A tryptophan on a helix, with a glycine-containing loop nearby, is the landmark of this site on a helix-turn-helix motif protein from Bifidobacterium. The binder is a nanobody. All structures and outcomes here are predictions of the interface and its quality, with no experiment behind them.

Target sequence: MTALDEPAARMPGDILLHDWLEPNRISMYRLAKAMRVPQVFVSDLVHGNKRITTQAAFKLAKTLGNTPEYWLDLQTRWDVANYDADNVSELERITSMLTDGIEQNS

Starting nanobody: QVQLVESGGGLVQPGGSLRLSCVDSRSTNGVGTYNWYRQAPGKERELVAALIGRDYTEYADSVKGRFTISRDNAKNTVYLQMRDLKPEDTAVYYCNLRIPLAPEGDPWGQGTQVTVSS

Co-folded model of the target and the binder:
């Protein structure tokens, strides 16, 4: 059970733009150049059209001076918060059916 | 450019507490990463704690649960609250600020000595 008082997850691209780029006066163009990626790559991250993958997290961490884990944790929190759990509602928990058959009959 | 200045070290007995301060005289419009490092005699400098962005924190396993990094923006100060100190925490402690796209090689300050002695 995770803490219920945590703030709502923010889209990672929103955090990138408003918490990192804007306060440091870094344009999306300048970030793309530093990351050696096309500007559309950064624009897609900012607008939520692209997930922060491990490679993107490492490039962001290197260029912005934080850690890949920072970005991956933001993305993970966002993904979980926005996943429709009904997509897996048909699945059942695995139970151990073999303990009696294996241990007692061997 | 103005360096970060560490203070608050001292001599303390095992189990004691200290709060280190790191005064940042630079006004930053941005969000960066504040780090606390420590260096014991004859050892390499190691990362102890980081305050990443606005409120994300990371700690070395050796200090988790005992040390807390925090910030007071009104005082331009970052703190390292150290509790339950152990002899292995004895070191010179340094703070550092990493700003996005800043020039490489920010100089280290003098640090602040923490000595934990029974």
């Amino acid at each position: 059970m995770t803490a219920l008082d945590e703030p709502a997850a923010r889209m990672p691209g929103d955090i990138l733009l408003h918490d990192w780029l804007e306060p440091n006066r870094i344009s999306m163009y300048r970030l793309a150049k530093a990351m050696r990626v096309p500007q559309v790559f950064v624009s897609d991250l900012v607008h939520g059209n692209k997930r922060i993958t491990t490679q993107a997290a490492f490039k962001l961490a290197k260029t912005l001076g934080n850690t890949p884990e920072y970005w991956l944790d933001l993305q993970t929190r966002w993904d979980v918060a926005n996943y429709d759990a009904d997509n897996v509602s048909e699945l059942e928990r695995i139970t151990s059916m073999l303990t009696d058959g294996i241990e007692q009959n061997s | 450019q103005v360096q970060l200045v560490e203070s608050g070290g001292g001599l303390v007995q095992p189990g004691g507490s200290l709060r280190l301060s790191c005064v940042d005289s630079r006004s930053t419009n941005g969000v960066g990463t504040y780090n606390w490092y420590r260096q014991a005699p004859g050892k390499e400098r190691e990362l102890v704690a980081a305050l990443i962005g606005r409120d994300y924190t990371e700690y070395a396993d050796s200090v988790k649960g005992r040390f807390t990094i925090s910030r007071d923006n009104a005082k331009n100060t970052v703190y390292l609250q150290m509790r339950d100190l152990k002899p292995e925490d004895t070191a010179v402690y340094y703070c550092n600020l990493r700003i996005p796209l800043a020039p490489e090689g920010d100089p280290w300050g003098q640090g602040t000595q923490v000595t934990v002695s029974s």

In the starting model, that tryptophan, target W20, meets binder I52 from CDR2 and P100 from CDR3. In CDR1, the backbone of V31 hydrogen-bonds to target N24, and T33 bonds to the backbone of target G65. Each mutant is compared with its parent, the best design up to that point, and every swap is in the binder.

Y56N+E58L+L101E is strongly disfavored by the calculation. In the parent, Y56 lies against target Y70 and D73, E58 hydrogen-bonds to target T67, and L101 rests on target I26 and R30. The mutant cannot be placed reliably. Lost aromatic packing, a lost hydrogen bond or a new charge beside an isoleucine could each be responsible.

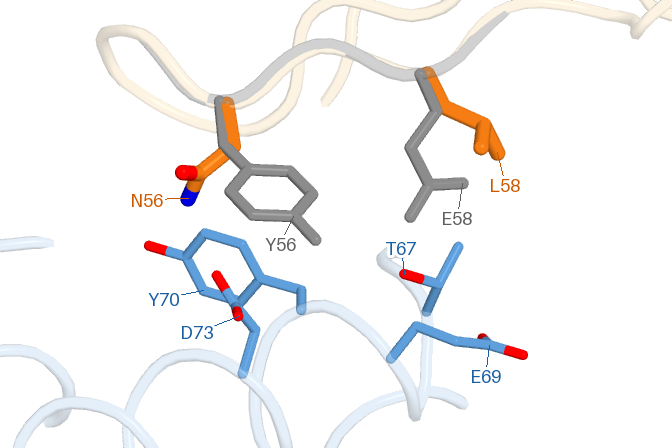
E58L and Y56N on the parent's pose near target T67, E69, Y70 and D73, with old side chains gray, new ones orange and target residues blue. Dashes in these pictures mark polar contacts in a single prediction; some don't hold up in repeat predictions, and the text doesn't count them.

G32D, in CDR1, is also heavily disfavored. The glycine only grazes target W20, yet with aspartate no dependable binding mode emerges. A carboxylate may be costly to strip of water so close to an indole ring.

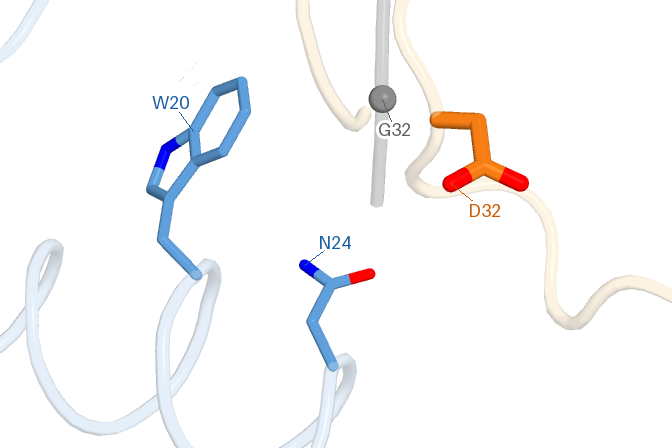
G32D laid onto the parent's pose beside target W20 and N24.

The calculation favors T28D, which becomes the parent. This CDR1 threonine has no lasting contact, whereas aspartate brushes target R25, and binder I52 gains packing against target T67. Attraction to the arginine is plausible, though the contact is too faint to prove it.

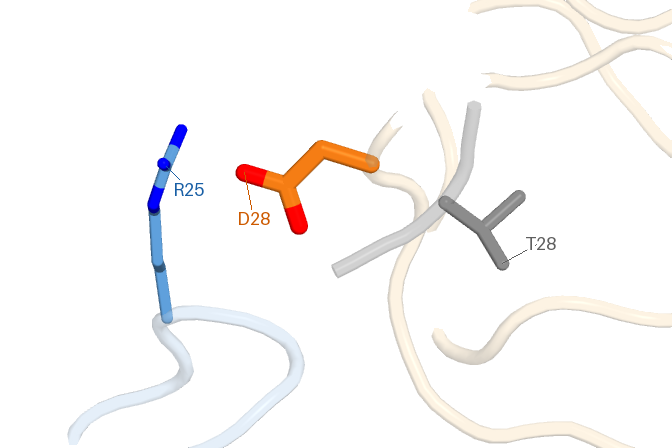
T28D with target R25.

G30F+G32D+G53F is strongly disfavored. All three glycines sit just within reach of the target, G30 by P23 and N24, and G32 and G53 by W20. Their replacement leaves no trustworthy pose. Since G32D does similar damage alone, the phenylalanines cannot be judged.

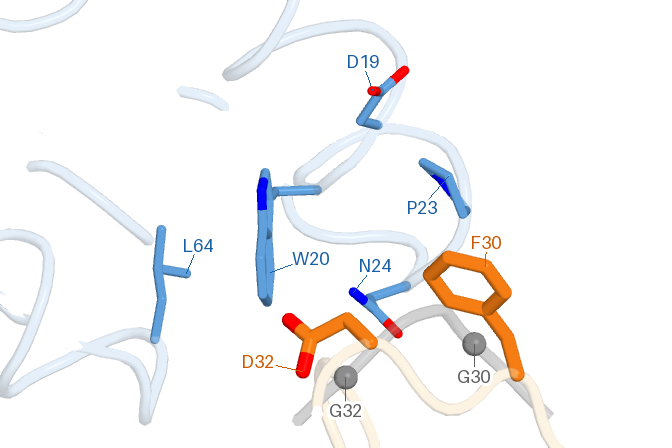
G30F and G32D on the parent's pose near target D19, W20, P23 and N24.

V31R is disfavored. Like valine, arginine at this CDR1 position lies against target P23 and keeps the backbone hydrogen bond to target N24, and it adds packing on N24. The contacts do not explain the decline, but they show that touching more of the target need not help.

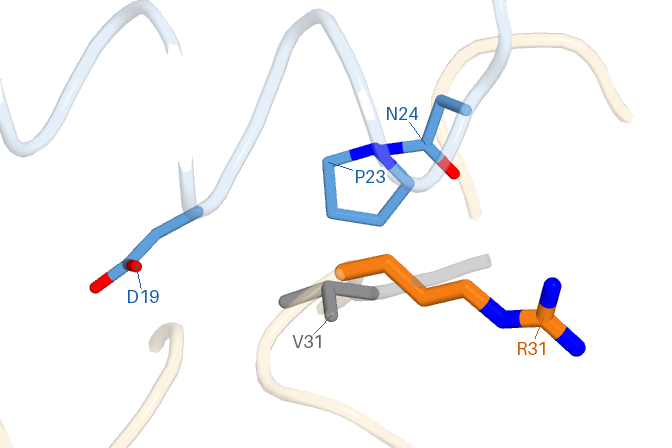
V31R beside target D19, P23 and N24.

With P100M, the design is sharply disfavored. The CDR3 proline nestles among target W20, N24 and L64, while the methionine mutant finds no settled position. Proline offers a compact nonpolar ring and restrains its own loop, and a long, flexible side chain probably replaces neither feature.

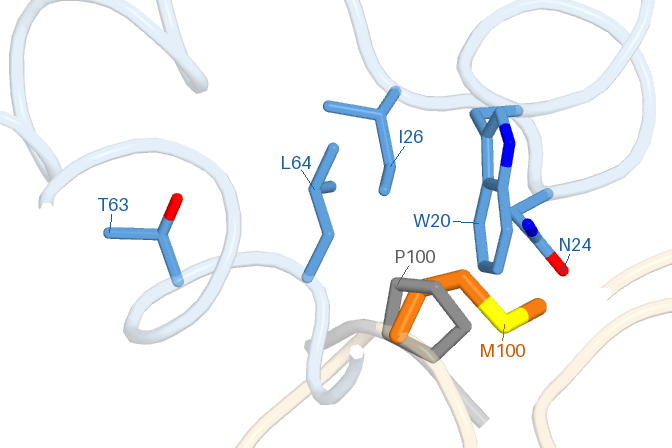
P100M on the parent's pose among target W20, N24 and L64.

T33H+R98Y+P100W is disfavored by a wide margin. In the parent, T33 bonds to the backbone of target G65, R98 leans on that glycine, and P100 sits against target W20, N24 and L64. The mutant has no reliable placement. Three aromatic rings may crowd this close approach, but the blame cannot be divided.

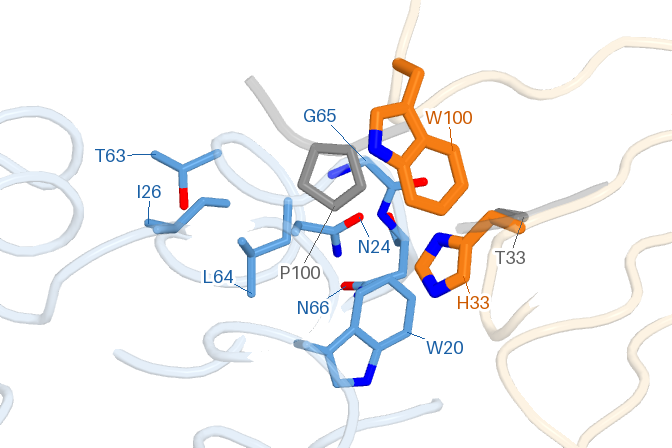
P100W and T33H on the parent's pose near target W20, N24, L64 and G65.

G32S is favored and carried forward alongside T28D. Serine touches target W20 as lightly as glycine does, and the differences appear elsewhere. Binder V31 shifts its packing from target P23 to D19, and binder L101 gains a backbone-to-backbone hydrogen bond with target T63. A neutral side chain here may subtly adjust how the loops sit, without the penalty of aspartate's charge.

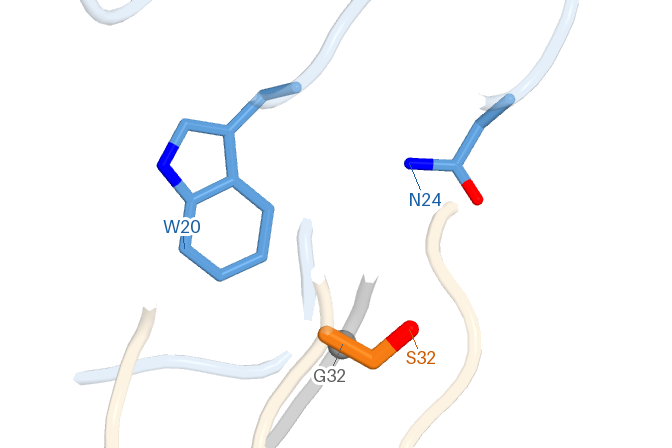
G32S next to target W20 and N24.

The calculation strongly disfavors Y56R. The CDR2 tyrosine lies against Y70 and D73 on a target helix, and with arginine the complex is no longer predicted with any certainty. Although arginine could in principle pair with D73, this patch seems better served by an aromatic ring against the target's own tyrosine.

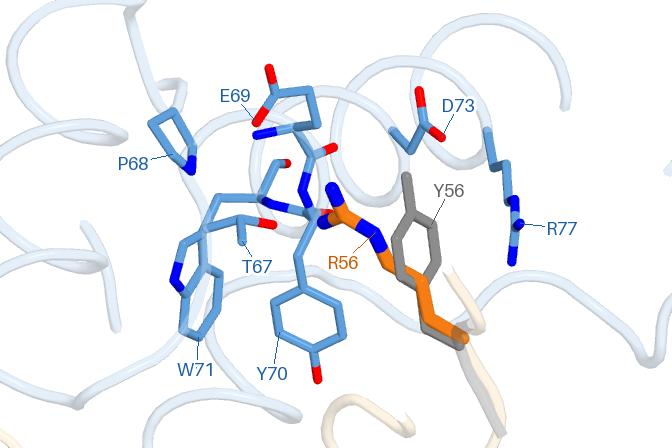
Y56R on the parent's pose near target E69, Y70, D73 and R77.

R54K+E58Q+R98Y comes out disfavored. In CDR2, lysine loses R54's salt bridge to target D19 while staying near the like charge of target R10. Glutamine keeps E58's contacts with target T67 and removes the repulsion from target E69. In CDR3, tyrosine extends R98's packing from target G65 to L64 as well, and binder L101 loses its bond to target T63. The lost polar contacts may outweigh the gains, but no swap is isolated here.

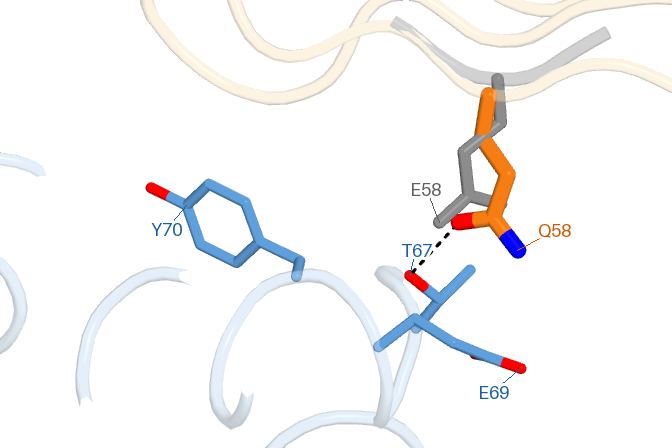
E58Q with target T67, E69 and Y70.

P100A is heavily disfavored. Proline's packing against target W20, N24 and L64 gives way to an uncertain pose. Because small alanine fares as poorly as methionine, excess bulk cannot be the whole explanation, which points to the ring's shape or its hold on the backbone.

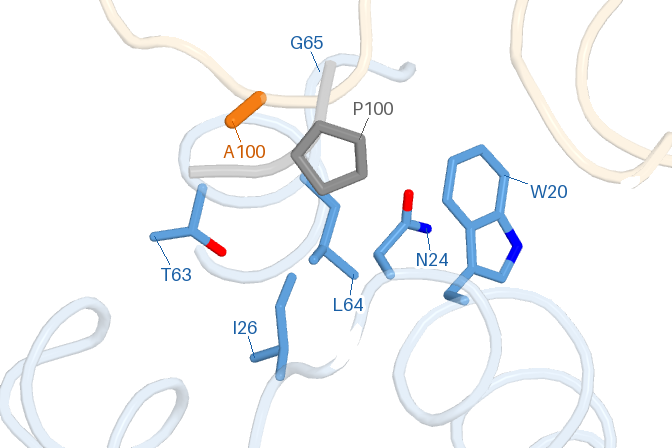
P100A on the parent's pose facing target W20, N24 and L64.

A102N is favored by the calculation and joins the parent. Neither side chain at this CDR3 position keeps a steady contact with the target, though binder V31 regains its packing on target P23. The benefit is presumably indirect, and the contacts leave its origin unclear.

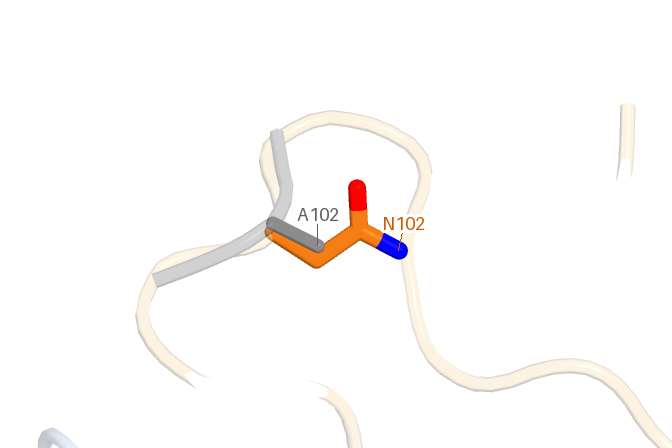
A102N, with no target residue near enough to draw.

E58Q alone is neither favored nor disfavored, so the parent keeps its glutamate. Glutamine preserves the hydrogen bond and packing with target T67 and relieves the like charge near target E69. Elsewhere, binder V31 leaves target P23 and binder L101 loses its bond to target T63. Position 58 appears not to need a charge, which suggests that R54K, R98Y or both drive the decline of R54K+E58Q+R98Y.

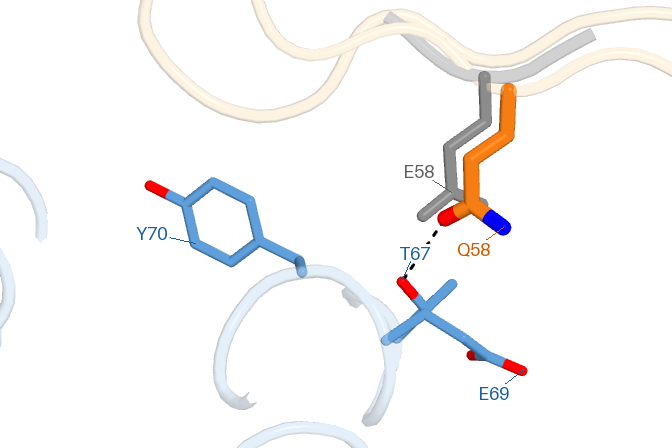
E58Q beside target T67, E69 and Y70.

G30R+S32M+R54Y is favored, and all three swaps are kept. Binder R30 now rests on target N24, where glycine only skims P23 and N24. Methionine, like serine, hardly reaches target W20. Tyrosine gives up the salt bridge to target D19 but still lies against it, and no longer puts a positive charge near target R10. Binder L101's bond to target T63 also goes. The new packing or the relieved repulsion may account for the gain, and evidently neither lost interaction is essential. Methionine's acceptance also suggests that aspartate's trouble at position 32 is charge more than size.

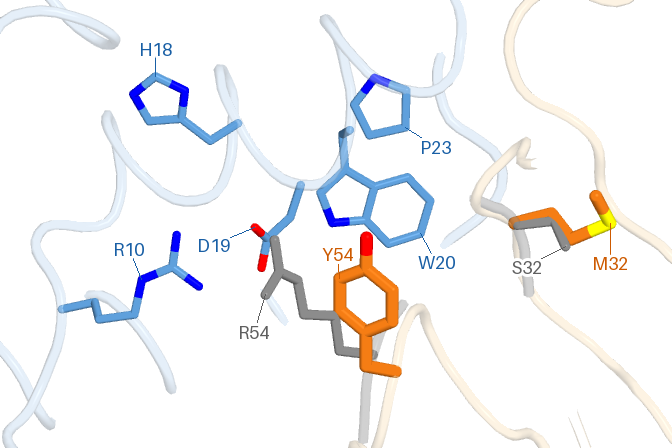
R54Y and S32M near target R10, D19, W20 and P23.

R30S, in the binder's CDR1, is strongly disfavored. The nanobody still docks, but arginine's packing on target N24 dwindles to a light touch on P23 and N24, so the long side chain seems valuable in this parent. Earlier parents manage with equally faint contacts from glycine, however, so the size of the drop may also reflect serine itself or the neighboring swaps.

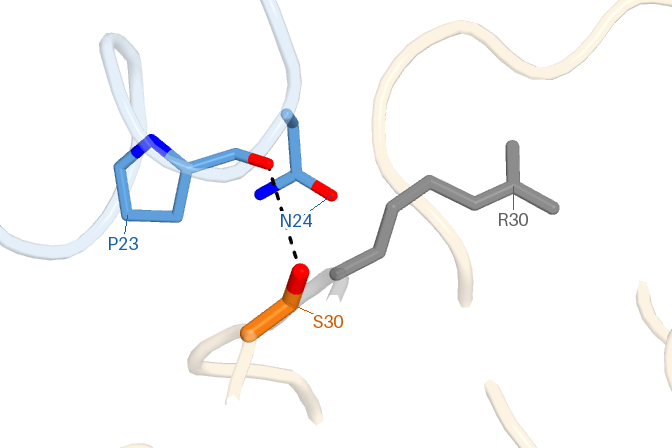
Binder R30S beside target P23 and N24.

The calculation heavily disfavors P100S. Serine supplies a small polar group where proline meets target W20, N24 and L64, and no credible pose remains. As with methionine and alanine, the likely cause is the loss of a rigid, closely fitting ring.

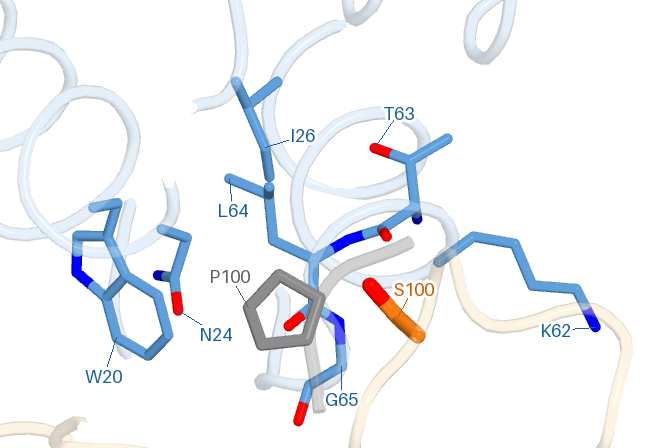
P100S on the parent's pose among target W20, N24 and L64.

T33S is sharply disfavored. The CDR1 threonine hydrogen-bonds to the backbone of target G65, and although serine retains a hydroxyl, the mutant cannot be positioned reliably. Threonine's methyl group may orient that hydroxyl or help shape the loop.

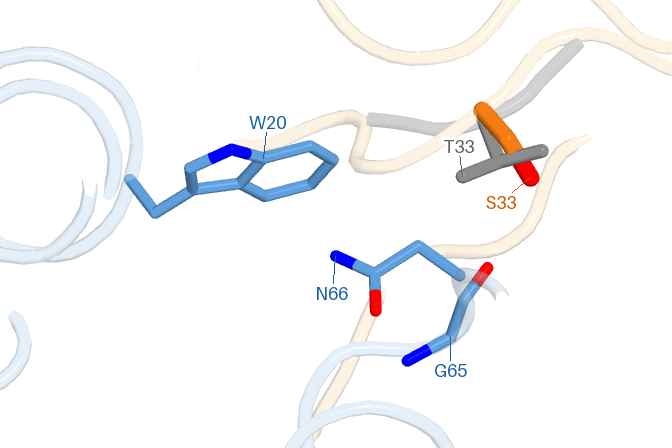
T33S on the parent's pose near target W20, G65 and N66.

The best design overall is T28D+G30R+G32M+R54Y+A102N, which the calculation strongly favors over the start and models with a well-defined interface.

Its sequence: QVQLVESGGGLVQPGGSLRLSCVDSRSDNRVMTYNWYRQAPGKERELVAALIGYDYTEYADSVKGRFTISRDNAKNTVYLQMRDLKPEDTAVYYCNLRIPLNPEGDPWGQGTQVTVSS

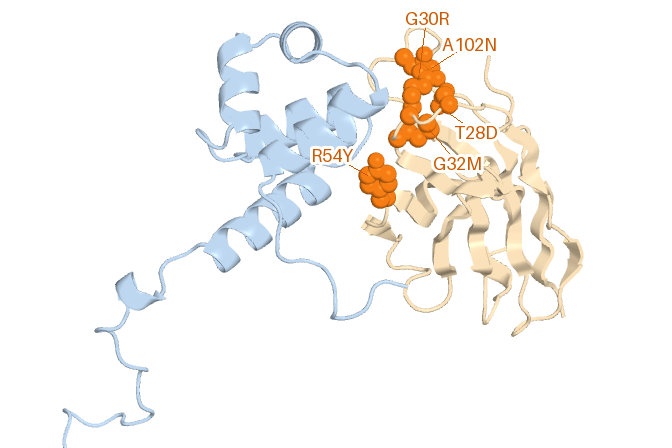
The whole final complex, with the target pale blue, the binder pale orange and side chains that differ from the start as orange spheres.

The predictions favor a binder that preserves a close fit around target W20, N24 and the G65 loop. The clearest preferences are proline at binder position 100, threonine at 33 for the G65 backbone, and tyrosine at 56, which in the best design lies against target Y70 and hydrogen-bonds to D73. Valine is preferred to arginine at 31. Binder I52 covers target W20, N66, T67 and Y70, and binder L101 covers target I26, R30, A34 and T63, so aliphatic side chains look suitable there, though neither position is tested alone.

Around that core, the calculation favors aspartate at binder position 28, arginine over serine at 30, a neutral residue at 32 and asparagine at 102. It accepts tyrosine at 54 as part of a combination, and either glutamate or glutamine at 58 to bond with target T67. The swaps it most clearly argues against are aspartate at 32, serine at 30 or 33, arginine at 56, and every tested replacement of P100.